# Designing a minibinder against a Paracoccaceae response regulator

The binder covered a helical face of this response regulator, where hydrophobic and acidic side chains lay together, along with neighbouring loops.

Target sequence: MNNILQDARVLLVEDEMLICLDIEFMLQELGCKVVGPAATVSKALALIEMEQIDLAVLDVNLGHEKSYPIVDRLTLLDIPLLLSTGYAEIDAPYDDCPRLQKPFSRTQLRDRLIRLRAVALDENGAKHDHQVSP

Starting binder, 90 residues: NSEEEESEEFLEEIEEEFREEIDKWRKKQKKKEDESKETRKKSLKRFFHRLYRKGIELIQDYGSEETEEIIEKATKFLAKEYKKAWEALQ

A model of the two together, with the target as the first chain:
Amino acid sequence: MNNILQDARVLLVEDEMLICLDIEFMLQELGCKVVGPAATVSKALALIEMEQIDLAVLDVNLGHEKSYPIVDRLTLLDIPLLLSTGYAEIDAPYDDCPRLQKPFSRTQLRDRLIRLRAVALDENGAKHDHQVSP
Amino acid sequence: NSEEEESEEFLEEIEEEFREEIDKWRKKQKKKEDESKETRKKSLKRFFHRLYRKGIELIQDYGSEETEEIIEKATKFLAKEYKKAWEALQ
Repeated sequence: MNNILQDARVLLVEDEMLICLDIEFMLQELGCKVVGPAATVSKALALIEMEQIDLAVLDVNLGHEKSYPIVDRLTLLDIPLLLSTGYAEIDAPYDDCPRLQKPFSRTQLRDRLIRLRAVALDENGAKHDHQVSP
Repeated sequence: NSEEEESEEFLEEIEEEFREEIDKWRKKQKKKEDESKETRKKSLKRFFHRLYRKGIELIQDYGSEETEEIIEKATKFLAKEYKKAWEALQ
């Protein structure tokens, strides 16, 4: 079975070292290439300007700032993103973004990223005919 | 109330488990002080990642209605210990 996430370039934005470490290991185990990680809005925005990014995983809270400017930029570029959240509520209009509550398993992360990437690839006209008979 | 009291007691047990594992690991690292800084940093990352995953499993297996709060507090505790150990290697 083809791994749609293999070599996908995933921007990781997370300011807590332990949580960042965990997500980075999970992404690597899924076959992704981690872009960053970045702990601040400014570093993340710089990476978005300089790197090819297929997907993003963003913490909502980055110390005293919110990751919302990063969401805005990724949305403008049509780069799919997944919010990595704790208990805090997400402010409108960002409350419609896909999200996964921390801690999550590798399986939960994989399933959400697969869905995001499949939708993005279908929108670009990249379709898989993985069905030879119905 | 008794649900909060049970959750606090379980969190204390998790934190004690973390301290015990960290103490064991620290003693092993003292026997390896002649290793390169890079090797010790990789060992630190692997150890704390394994401990984090173990902690998450224990808390989820406990199955409290307050599982999410216990995870958050245990994660903050372990993150402080990880940061301290990381800074000590600099």

Binder helix 2 lay against target Leu18, Leu21, Asp22, Phe25 and Pro103, while helix 3 reached target Met17, Leu18, Leu21, Tyr87 and Pro103. All structures and binding outcomes here were predicted by computer, not measured. Each mutant was built on, and compared with, the current lead, initially the starting design.

## p.His49Pro and p.Thr75Trp

Binder His49 packed against target Leu21, Asp22 and Phe25 and hydrogen-bonded to Asp22, while binder Thr75 grazed target Leu18 and Ile19. The paired mutations severely compromised predicted affinity. No reliable bound arrangement emerged. Proline may have disrupted helix 2, or tryptophan crowded the interface.

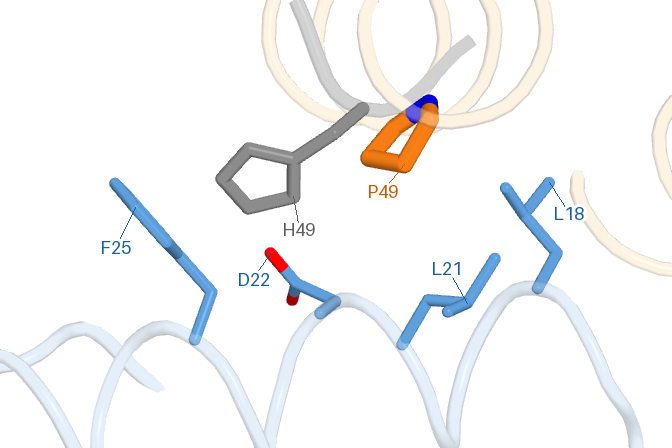
Binder p.His49Pro, old side chain gray and new orange, with target Leu21, Asp22 and Phe25 in blue. These views use one predicted model apiece and draw its polar contacts as dashes; the description keeps to bonds found in a majority of the models.

## p.Leu78Asn and p.Ala79Ile

Binder Leu78 and Ala79 both rested on target Leu18. The model returned greatly impaired binding for this pair, and could not place the binder confidently. Polar asparagine probably suited the leucine poorly, and isoleucine may have needed too much room.

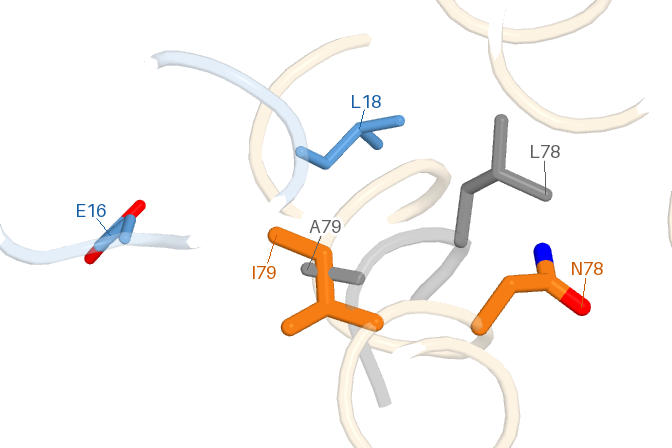
Edits p.Leu78Asn and p.Ala79Ile, overlaid on the earlier pose, near target Glu16 and Leu18.

## p.Arg53Tyr

Binder Arg53 formed a salt bridge with target Asp22. Carrying p.Arg53Tyr, the binder was predicted to fall far short of the current lead. Its position became uncertain, plausibly because a bulky, neutral ring could not replace the charge pairing.

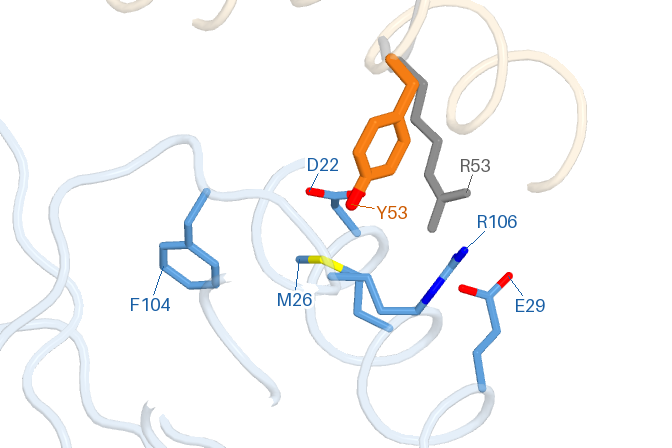
Edit p.Arg53Tyr, overlaid on the earlier pose, near target Asp22, Met26 and Glu29.

## p.Ile56Val and p.Glu72Leu

Binder Ile56 packed against target Pro103, and binder Glu72 brushed target Tyr87. Together the edits had essentially no effect on predicted binding. Valine kept the proline contact, apparently covering it well enough. Leu72 had no lasting partner, and the backbone of binder Glu68 gained a hydrogen bond to Tyr87.

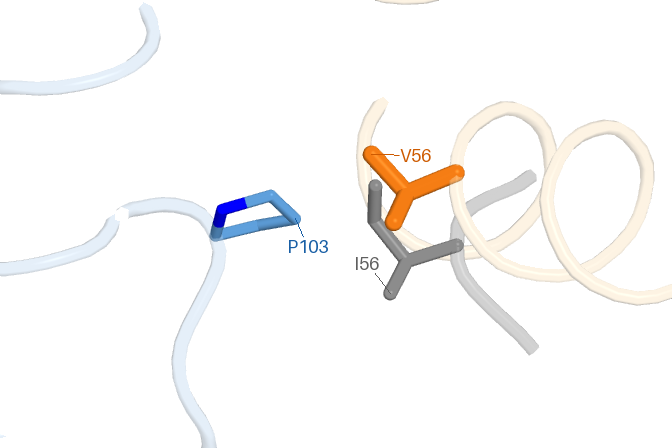
Edit p.Ile56Val beside target Pro103.

## p.Arg53Ala and p.Glu72Leu

These edits replaced the binder's salt bridge partner for target Asp22 and its glancing contact with target Tyr87. In predicted binding, they made the mutant inferior to the current lead. Neither new residue held a contact. Since p.Glu72Leu had been tolerated in the preceding pair, the missing salt bridge was the likelier cause.

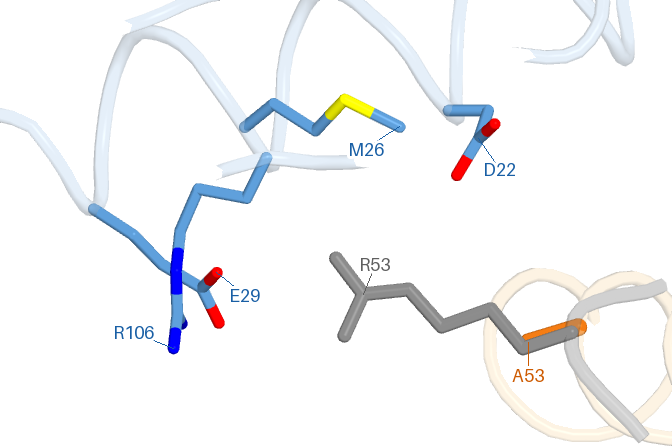
Edit p.Arg53Ala near target Asp22 and Glu29.

## p.Glu68Pro and p.Ala85Val

Binder Glu68 packed against and hydrogen-bonded to target Tyr87, whereas binder Ala85 had no regular partner. With both edits, the binder was expected to bind about as tightly. Pro68 still touched Tyr87, suggesting that the hydrogen bond was dispensable, and Val85 made no contact. Binder Ala79 lost target Leu18, and binder Tyr82 lost Leu18 and Leu21, without evident cost.

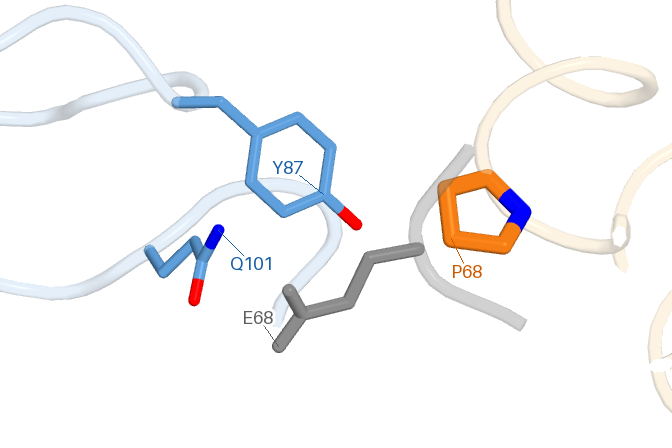
Edit p.Glu68Pro near target Tyr87 and Gln101.

## p.Thr75Asp

Binder Thr75 lightly touched target Leu18 and Ile19. The p.Thr75Asp mutation sharply reduced predicted affinity. Asp75 sat near the like-charged target Glu16, and binder Ala79 lost Leu18. Repulsion, along with the cost of placing a charge beside hydrophobic residues, was the likely reason.

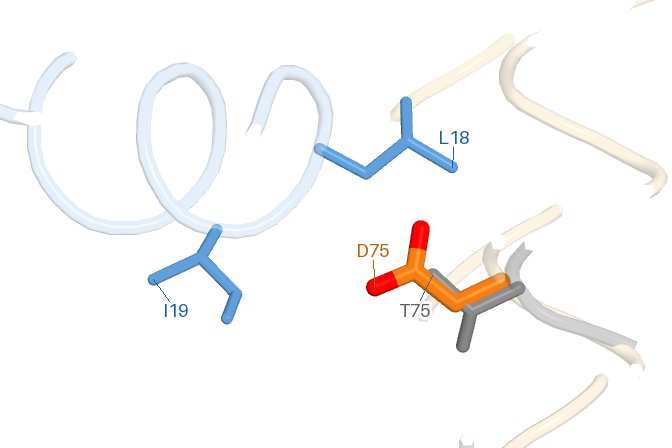
Edit p.Thr75Asp, with the old binder overlaid on the new pose, near target Leu18 and Ile19.

## p.Glu68Gln

Binder Glu68 met target Tyr87 through packing and a hydrogen bond. For p.Glu68Gln, the model indicated improved binding, and this mutant became the current lead. Gln68 kept the packing but hydrogen-bonded to the backbone of target Lys102 instead. An amide can donate hydrogen bonds, unlike a carboxylate, which may have suited this loop, though the new bond need not have caused the gain.

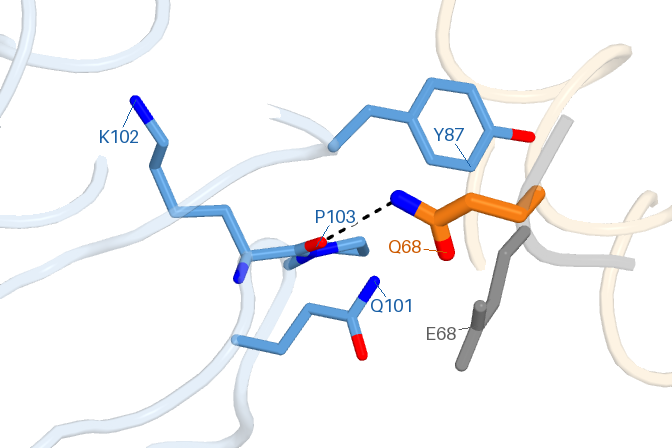
Edit p.Glu68Gln near target Tyr87, Lys102 and Pro103.

## p.Ala79Ile

Binder Ala79 sat against target Leu18. With p.Ala79Ile included, the binder was predicted to underperform the current lead. Isoleucine touched target Glu16 as well as Leu18, but binder Tyr82 lost target Leu21, and binder Arg53 lost a hydrogen bond it made in the current lead to the backbone of target Phe104. The extra bulk probably shifted the binder's seating.

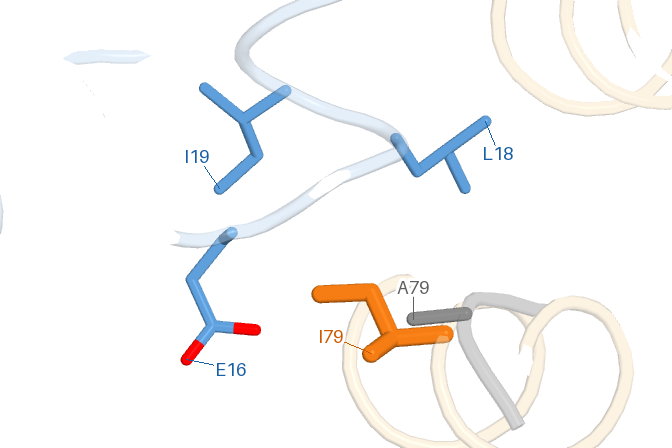
Edit p.Ala79Ile near target Glu16, Leu18 and Ile19.

## p.Leu89Ile

Binder Leu89, at the end of helix 3, had no persistent target contact. The edit left modelled binding about the same. Isoleucine likewise stayed clear of the target, which presumably explained the tolerance, although binder Tyr82 lost target Leu21.

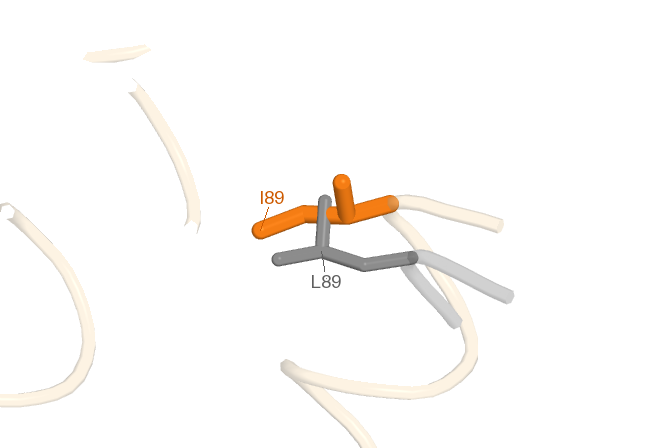
Edit p.Leu89Ile, with no target residue close enough to draw.

## p.Arg53Asn

Binder Arg53 paired with target Asp22 and hydrogen-bonded to the Phe104 backbone. For target binding, p.Arg53Asn was predicted to put the mutant behind the current lead. Asparagine only skimmed Asp22. Like tyrosine and alanine, it lacked the long reach and positive charge that this position seemed to need.

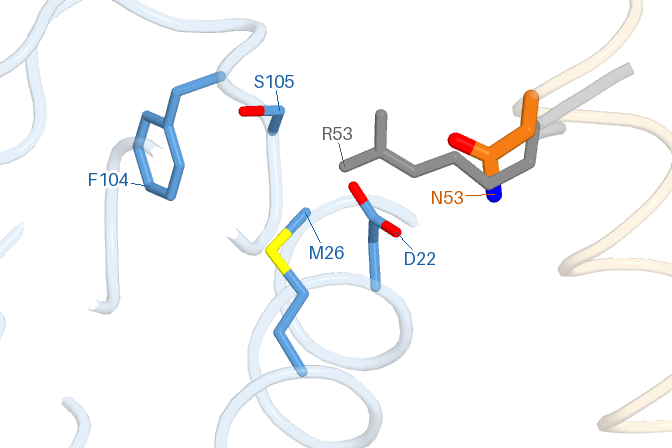
Edit p.Arg53Asn near target Asp22 and Phe104.

## p.Lys45Arg and p.His49Arg

Binder Lys45 packed against target Leu21, and binder His49 against Leu21, Asp22 and Phe25, with a hydrogen bond to Asp22. With the two arginines, the binder was expected to bind more tightly, and both edits passed into the current lead. Each arginine lay on Leu21 and Phe25, while Arg45 formed a salt bridge with target Glu24 and Arg49 with Asp22 and Glu29. Their long stems and charged tips plausibly matched a hydrophobic patch ringed by acids, although their separate contributions were unknown.

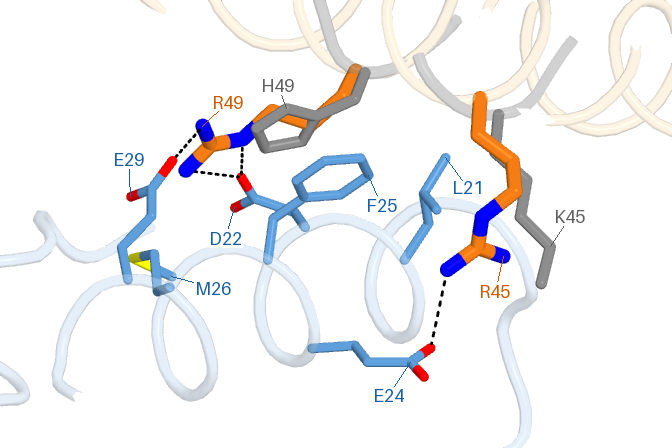
Edits p.Lys45Arg and p.His49Arg near target Leu21, Asp22, Glu24, Phe25 and Glu29.

## p.Gly55Ala and p.Ala88Glu

Neither binder Gly55 nor Ala88 consistently touched the target. These mutations spared predicted affinity, leaving it roughly level. Both replacements stayed off the interface. Binder Gln68 lost its hydrogen bond to target Lys102, suggesting that this bond was not essential.

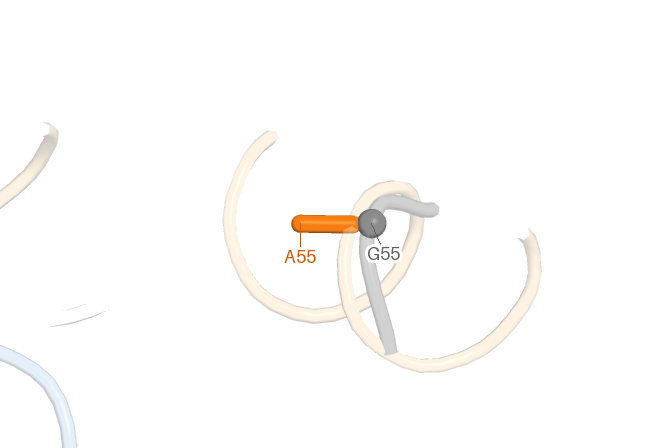
Edit p.Gly55Ala, with no target residue in drawing range.

## p.Gln68Asn and p.Tyr82Ile

Binder Gln68 touched target Tyr87 and the Lys102 backbone, while binder Tyr82 spanned target Met17, Leu18 and Leu21. The model reported impaired binding for this combination. Asn68 packed against and hydrogen-bonded to Tyr87, Ile82 reached only Met17, and binder Arg49 added packing on target Asp22. Losing the ring's broad coverage may have mattered, but the edits were not separated.

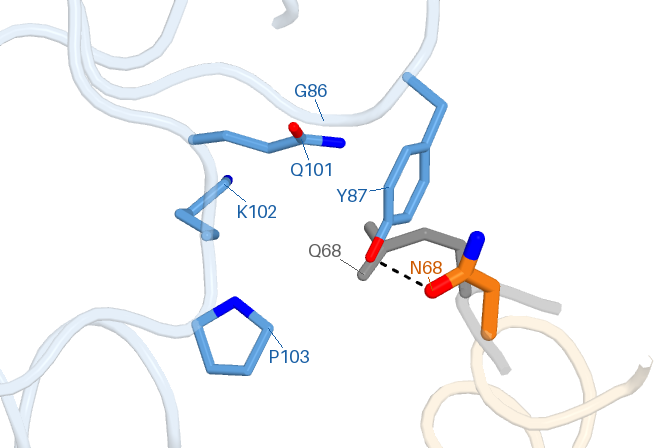
Edit p.Gln68Asn near target Tyr87, Lys102 and Pro103.

## p.Lys41Ile and p.Ile56Val

Binder Lys41 had no stable contact, and binder Ile56 rested on target Pro103. Carrying both edits, the binder was predicted to track the current lead closely. Ile41 found no partner, and Val56 again seemed sufficient for the proline. Binder Gln68, Thr75 and Tyr82 lost contacts with target Lys102, Ile19 and Leu21, respectively, with no apparent penalty.

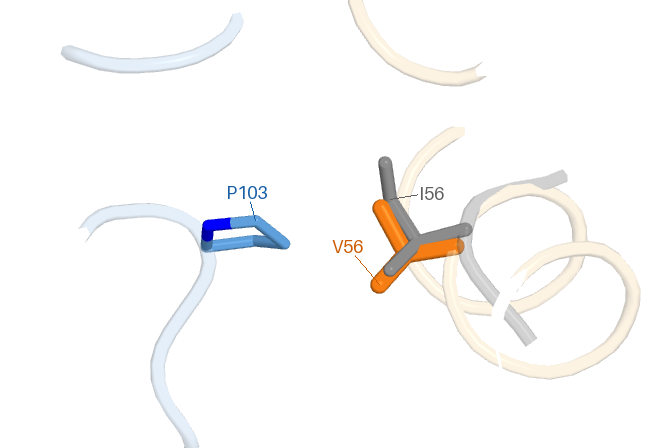
Edit p.Ile56Val against target Pro103.

## p.Gly55Ala

Binder Gly55 lay in helix 2 without a lasting target contact. Alone, p.Gly55Ala had little effect on computed binding. Alanine generally favors helices, but it added nothing to the interface.

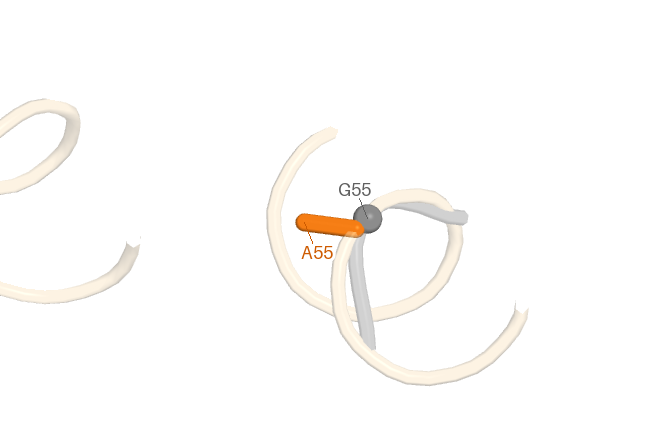
Edit p.Gly55Ala, too far from the target for any of its residues to appear.

## p.Arg45Asn and p.Ala79Met

Binder Arg45 covered target Leu21 and Phe25 and paired with Glu24, while binder Ala79 touched target Leu18. In predicted binding, these edits made the mutant far inferior to the current lead. Asn45 retained only Leu21, and Met79 pressed against target Glu16, Leu18 and Ile19. Binder Arg49 gained packing on Asp22 but lost Leu21 and its Glu29 salt bridge. Lost charge pairing and crowding at position 79 may both have contributed.

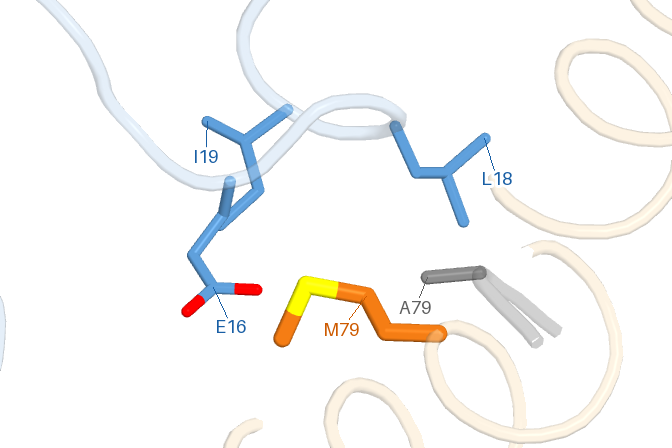
Edit p.Ala79Met near target Glu16, Leu18 and Ile19.

## p.Arg46Ala and p.Gln68Val

Binder Arg46 grazed target Phe25, and binder Gln68 packed against target Tyr87 and hydrogen-bonded to the Lys102 backbone. With both edits, the binder was expected to bind about as tightly. Ala46 still brushed Phe25, and Val68 kept only the Tyr87 packing. The hydrogen bond again looked dispensable, leaving glutamine's earlier advantage poorly explained by contacts.

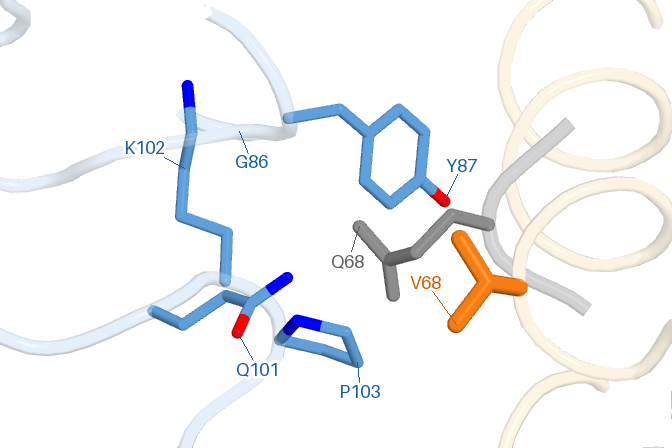
Edit p.Gln68Val near target Tyr87 and Lys102.

## The final design and the target's preferences

The best design carried p.Lys45Arg, p.His49Arg and p.Glu68Gln. It was predicted to bind far better than the starting design, through a confidently modelled interface.

Final sequence: NSEEEESEEFLEEIEEEFREEIDKWRKKQKKKEDESKETRKKSLRRFFRRLYRKGIELIQDYGSEETQEIIEKATKFLAKEYKKAWEALQ

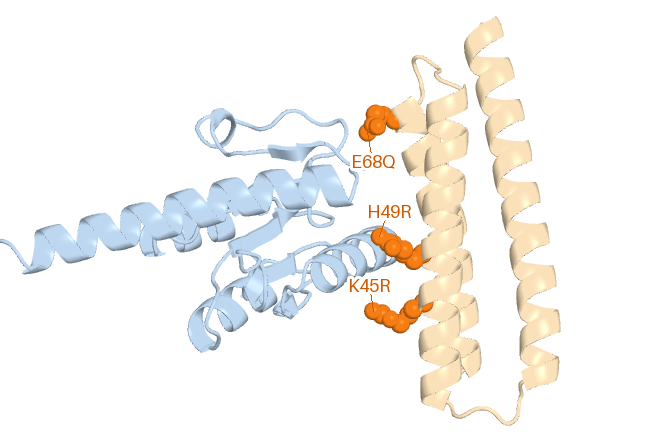
The final complex, with the target pale blue, the binder pale orange and side chains differing from the start as orange spheres.

The predictions favored long, positively charged side chains along binder helix 2. Arginines at 45 and 49 together covered target Leu21 and Phe25 and paired with Asp22, Glu24 and Glu29. Arg53, also paired with Asp22, outperformed every replacement tried.

Around target Leu18, the predictions supported keeping binder Tyr52, Leu78 and Tyr82, although none was tested alone, with small residues at 75 and 79. Target Pro103 was covered by binder Ile71 and either isoleucine or valine at 56. At binder position 68, glutamine was preferred to glutamate, but proline and valine, which also packed against target Tyr87, were tolerated in paired edits.

The changes to avoid, by these predictions, were negative charge at 75, added bulk at 79, loss of Arg53 and probably proline at 49. Edits away from the interface offered no predicted gain.